User: The target is a BlaI/MecI/CopY family transcriptional regulator from Eubacteriales, or possibly one domain of it: MKRFKLSNSEEILMDTLWRENRPLTTLQLAEKITEASWNTNYIDKLLGQLVKKGMVQVSGLLQNGRYQSRQFVPCYTKDEFLANMLEEQGVNQALFARIAVALFKKPAKSNESEQEEKLIAELEKMVDQYEAALQNKEDK

The starting minibinder has 65 residues: NPSYTPEDKERGASRLEAEIKKHPDLSERKRFRILHLFQEFLNSEPSNPDEDIDEFMRRVREVIQ

Modelled complex:
Amino acid sequence: MKRFKLSNSEEILMDTLWRENRPLTTLQLAEKITEASWNTNYIDKLLGQLVKKGMVQVSGLLQNGRYQSRQFVPCYTKDEFLANMLEEQGVNQALFARIAVALFKKPAKSNESEQEEKLIAELEKMVDQYEAALQNKEDK
Amino acid sequence: NPSYTPEDKERGASRLEAEIKKHPDLSERKRFRILHLFQEFLNSEPSNPDEDIDEFMRRVREVIQ
């Protein structure tokens, strides 16, 4: 897929899944979402849309008394999602990476995971290589 | 499949980068939404680049608020 387009509600759901970093049921998602008061029927609808888009998958079942509830996980980590967006940019990749660094590089915070720091460093390297290539063309 | 010139893409990126620096407290969700808007700008059909960049930045500012 060349591009992931998410509605505002879908973005909230994905952000919740990435933040919680464990399989969640619809009910658990309803409990964890703070941006709105959504009922479980609406969340089930959003999850269905995200499954069709390849953003979310069922990872298992949770037994709760007589009922079984599907557990959902992202198909991609947040870092993989960003990397996939970058790969879709083609000739715009370096420019896209520059904006991604501006958006996601945290200044003196140590709250970031090692994976996030590695991704940002790779994006910065990509920008540096692109700028170096442009300078070489201009010098000739 | 028409696209913006490199110069117009650079202008859009520079405008966006300057705006992002004004708002260090943006939520991660808003940061992803802004990135999607930039992707949309880069892939849009050009009409009037100056007006297109102004409209793009208006949408970015709506997300920031």

Where do they meet?

Reply: The binder lays two helices against a mostly helical site. The target offers a hydrophobic patch, including Phe81, Met85, Phe96, Ile99, Leu103 and Phe104, along with polar residues such as Glu11, Lys78, Asn92 and Arg98. All structures and outcomes here are computed rather than measured.

User: What does L35F do in the binder's second helix?

Reply: Predicted affinity falls. Leu35 sits against the target's Met85, Phe96, Ile99, Ala100 and Leu103. Phenylalanine keeps those partners and also reaches Leu82, Leu86 and Phe104. The added contacts don't explain the drop, though the larger ring may crowd the site.

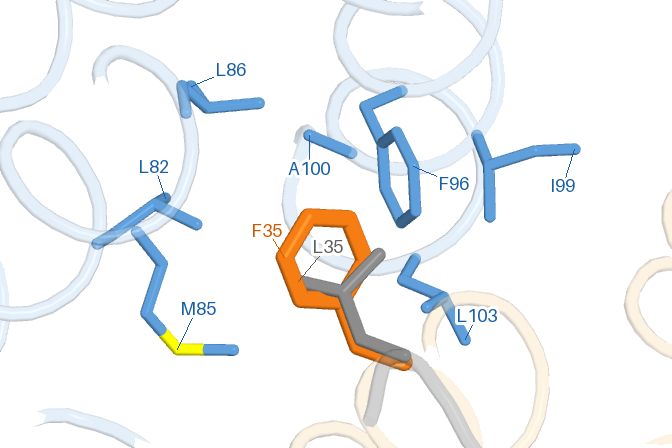
L35F, with the old side chain gray, the new one orange, and target residues including Met85, Phe96 and Leu103 blue. Each close-up shows one of several predicted models, with close polar atoms joined by dashes; the text counts only contacts that most of the models share.

User: What about L42G, further along that helix?

Reply: This design ranks lower. Leu42 rests on the target's Asn92. Glycine makes a backbone hydrogen bond there instead, while binder Lys9 loses its own bond to Asn92. Lost packing and a more flexible helix may both contribute.

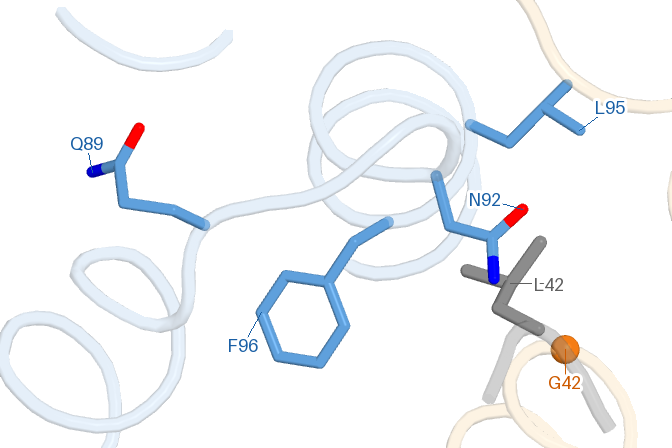
L42G with target Gln89, Asn92, Leu95 and Phe96.

User: And S14Q, in the first helix?

Reply: Predicted affinity is about the same. Serine only grazes the target's Arg98, and the longer glutamine does no more, so the parent sequence stays.

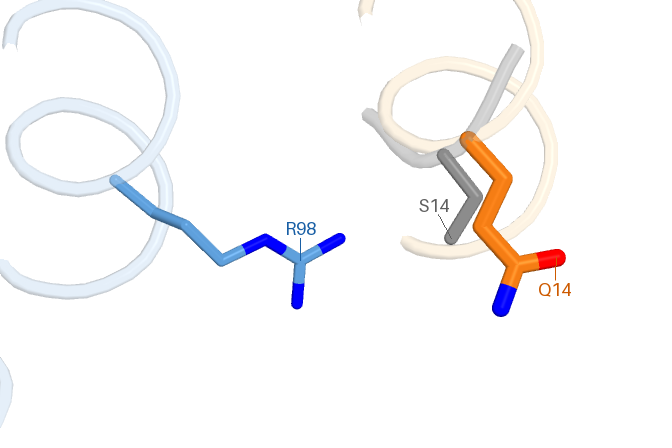
S14Q beside target Arg98.

User: How does F32S fare in the second helix?

Reply: It is computed to be unfavorable. Phe32 lies against target Lys78, Phe81 and Phe104, whereas serine just brushes Phe104. Binder Glu28 also loses its salt bridge to target Lys78, and binder Arg29 its hydrogen bond to target Asn8. The ring probably both covers hydrophobic surface and positions its neighbors.

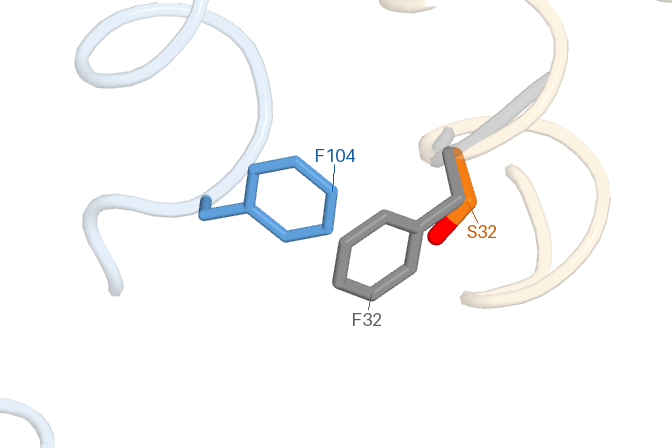
F32S near target Phe104, with the old binder overlaid on the new pose.

User: Back in the first helix, what about S14E?

Reply: The ranking hardly moves, and Ser14 stays. Glutamate could in principle pair with the target's Arg98, but like serine it makes only marginal contact.

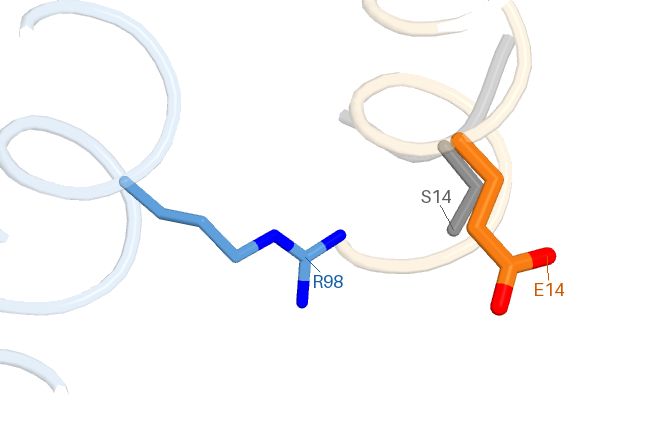
S14E beside target Arg98.

User: And E17D, a turn further on?

Reply: Predicted affinity holds roughly steady. Glu17 touches target Arg98 and Ile99 and forms a salt bridge with the arginine. The shorter aspartate gives up that bridge and only skims target Ile99 and Ala102, suggesting that this pairing is dispensable. The parent sequence keeps Glu17.

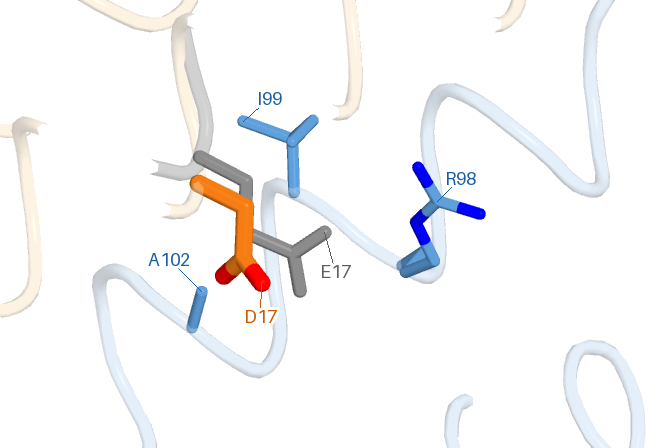
E17D with target Arg98, Ile99 and Ala102.

User: What happens with N43Y in the second helix?

Reply: It ranks about level with the parent sequence and isn't kept. Asn43 scarcely reaches target Gln89, while tyrosine contacts target Lys2, Gln89 and Asn92, hydrogen bonding to the latter two. Binder His36 also shifts from target Met85 to Lys5. The contacts don't explain why these additions bring no gain.

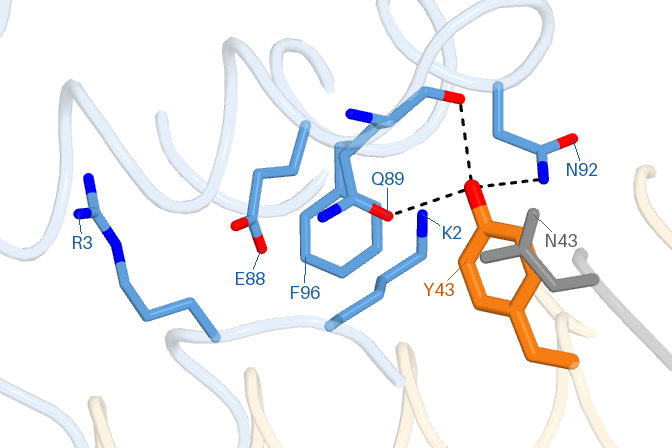
N43Y among target residues including Lys2, Gln89 and Asn92.

User: What about H36S, in the same helix?

Reply: Predicted affinity rises, and this design becomes the parent sequence. His36 leans on the target's Phe81 and Met85, whereas serine hydrogen bonds to target Glu11. A small hydroxyl may suit this boundary between hydrophobic and charged surface better than a bulky polar ring.

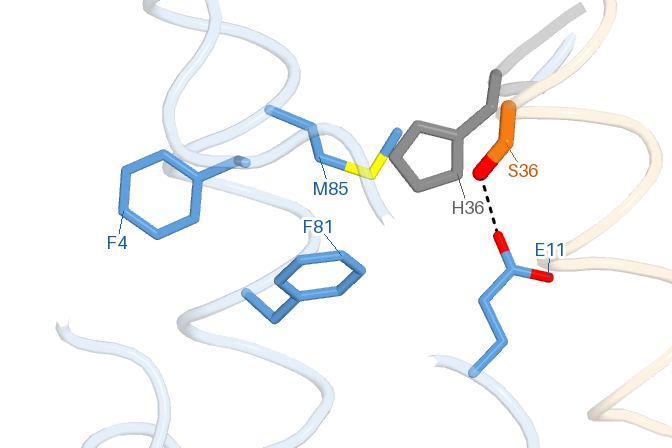
H36S with target Phe4, Glu11, Phe81 and Met85.

User: What does adding F38E, two residues along, do?

Reply: The mutation is computed to be favorable, so the parent sequence now carries H36S/F38E. Phe38 contacts target Leu95, Phe96 and Ile99, and glutamate retains the last two, presumably through its methylene groups. Binder Arg29 gains a salt bridge to target Glu11. Binder Gln39 leaves target Gln89 to hydrogen bond with the Phe4 backbone and rest against Lys5. A charge is an unexpected fit beside hydrophobic residues, so the benefit may come from these shifts elsewhere.

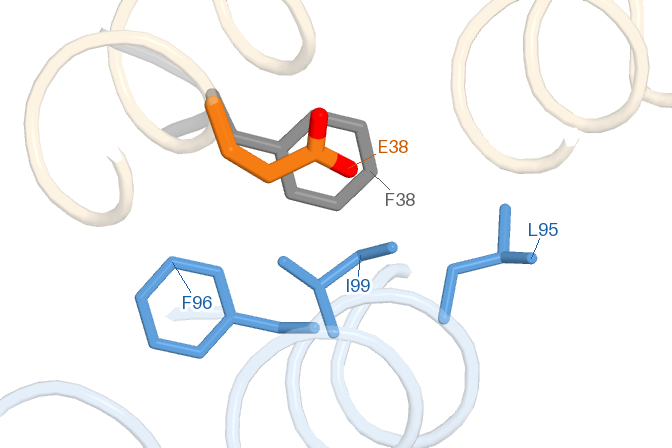
F38E with target Leu95, Phe96 and Ile99.

User: And E28Q, early in the second helix?

Reply: The design is far less likely to bind, by the model. Glu28 lies against target Lys78 and forms a salt bridge with it, though it is also near the like-charged target Glu116. With neutral glutamine, the binder can't be placed reliably. The attraction to Lys78 plausibly outweighs any repulsion.

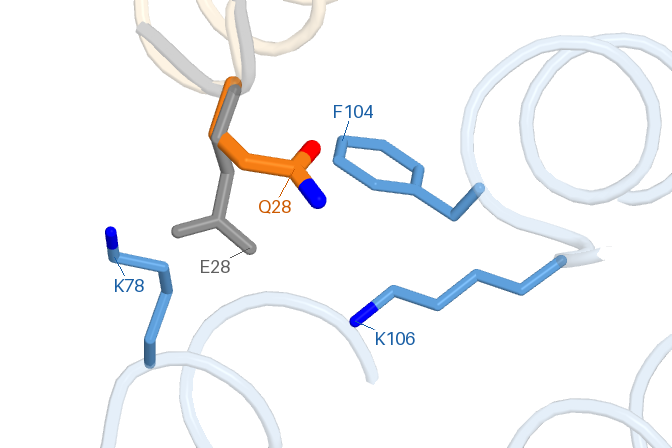
E28Q overlaid on the parent pose, with target Lys78, Phe104 and Lys106.

User: How does E38P fare in that helix?

Reply: Predicted affinity falls sharply. Glu38 sits against target Phe96 and Ile99, but the proline design has no dependable arrangement to compare. Proline lacks the backbone amide hydrogen a helix uses, so it probably distorts this part of the binder.

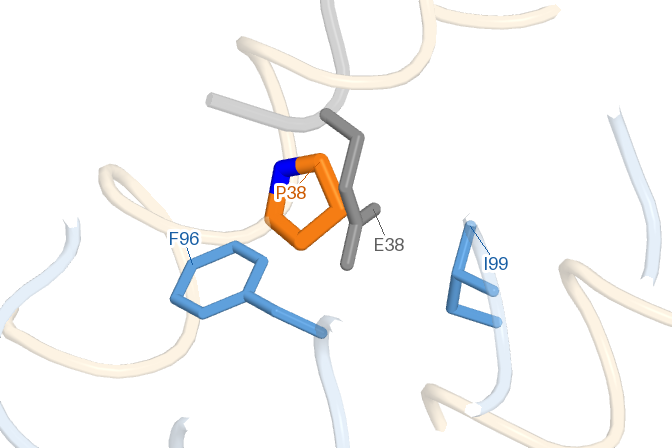
E38P with target Phe96 and Ile99.

User: What about S14W in the first helix?

Reply: The ranking is essentially unchanged, and the mutation isn't carried forward. Like serine, tryptophan only grazes target Arg98, although binder Leu42 gains contact with target Phe96. With glutamine and glutamate also making little difference, position 14 appears peripheral.

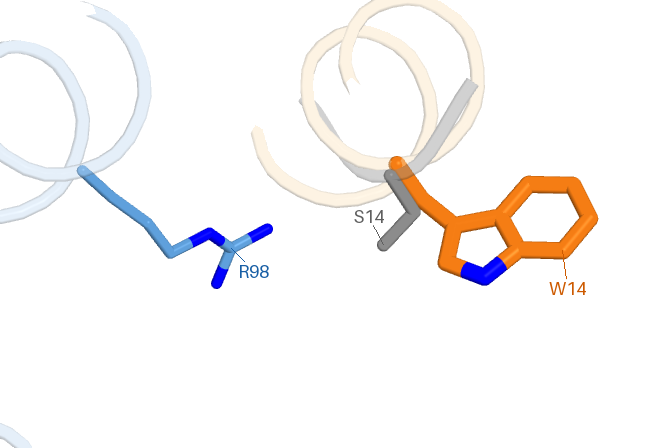
S14W beside target Arg98.

User: And I34F in the second helix?

Reply: It ranks far lower. Ile34 nestles against the target's Leu103, and phenylalanine leaves the binder's placement uncertain. Both side chains are hydrophobic, so size or shape is the likelier problem.

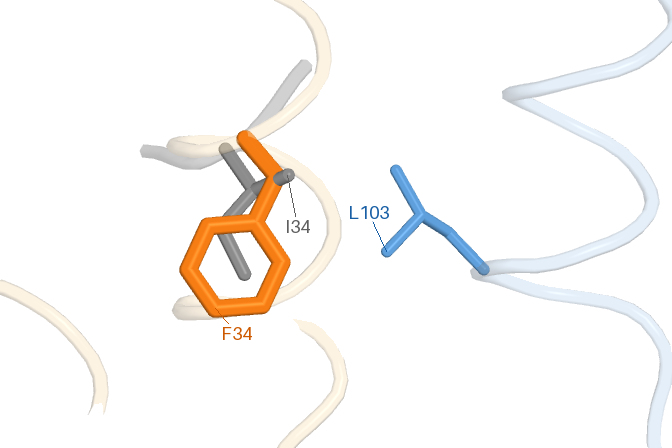
I34F overlaid on the parent pose, beside target Leu103.

User: What does L42E do, later in that helix?

Reply: It is computed to be strongly unfavorable. Leucine's contact with target Asn92 gives way to a salt bridge with target Arg70, outside the original site. Binder Lys9 stops packing against Asn92, and binder Arg29 and Gln39 lose their bonds to target Glu11 and Phe4, respectively. Together with L42G, this suggests that leucine helps seat the binder.

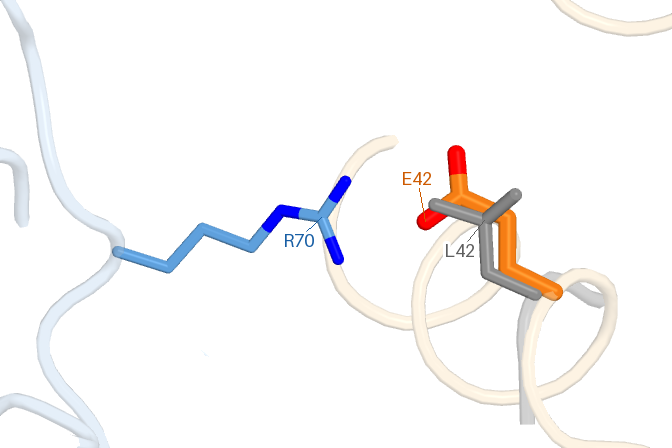
L42E near target Arg70, with the old binder overlaid on the new pose.

User: How about R31V, also in the second helix?

Reply: By the model, binding becomes much less likely. Arg31 lies along target Leu103 and Phe104 and hydrogen bonds to the Leu103 backbone. The valine design yields no trustworthy complex, perhaps because its short side chain offers neither that reach nor that bond.

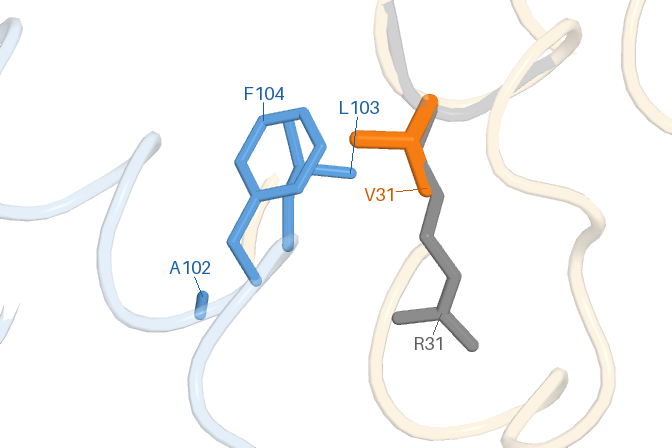
R31V overlaid on the parent pose, with target Ala102, Leu103 and Phe104.

User: And L35Y, a turn along?

Reply: Predicted affinity falls steeply. In this parent sequence, Leu35 fits among target Met85, Phe96, Ala100 and Leu103, while tyrosine's contacts can't be assigned with confidence. Since phenylalanine also ranks lower, the pocket seems to disfavor aromatic bulk, and burying a hydroxyl may add to the cost.

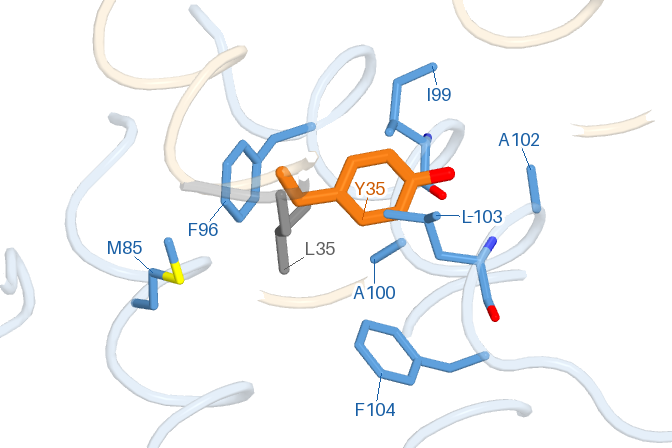
L35Y overlaid on the parent pose, with target residues including Met85, Phe96, Ala100 and Leu103.

User: Which design is best overall?

Reply: H36S/F38E ranks far higher than the start, and its interface is predicted with confidence. Its sequence is: NPSYTPEDKERGASRLEAEIKKHPDLSERKRFRILSLEQEFLNSEPSNPDEDIDEFMRRVREVIQ

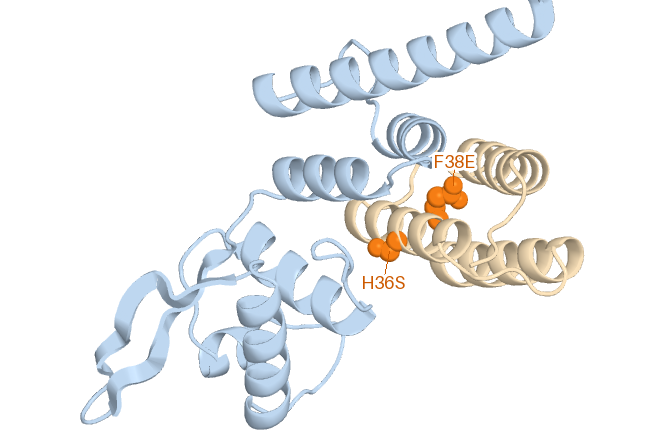
The whole complex, with the target pale blue, the binder pale orange and the H36S/F38E side chains as orange spheres.

User: So what does this target want from a binder?

Reply: The predictions favor an interface carried by the binder's second helix, with closely fitted hydrophobic side chains. These are Phe32 against target Phe81 and Phe104, Ile34 against target Leu103, Leu35 in the pocket around target Met85 and Phe96, and Leu42 against target Asn92.

Around them, the predictions favor an acid at binder position 28 for target Lys78, a long hydrogen bond donor at 31 for the target's Leu103 backbone, a small polar residue at 36 for target Glu11, and glutamate over phenylalanine at 38. The first helix is more forgiving where tested, accepting varied side chains at 14 and a shorter acid at 17.

The changes to avoid in the binder are aromatic rings at 34 or 35, shrinking 31 or 32, neutralizing 28, proline at 38, and glycine or glutamate at 42. Extra contacts alone, as with Phe35 or Tyr43 in the binder, do not ensure higher predicted affinity.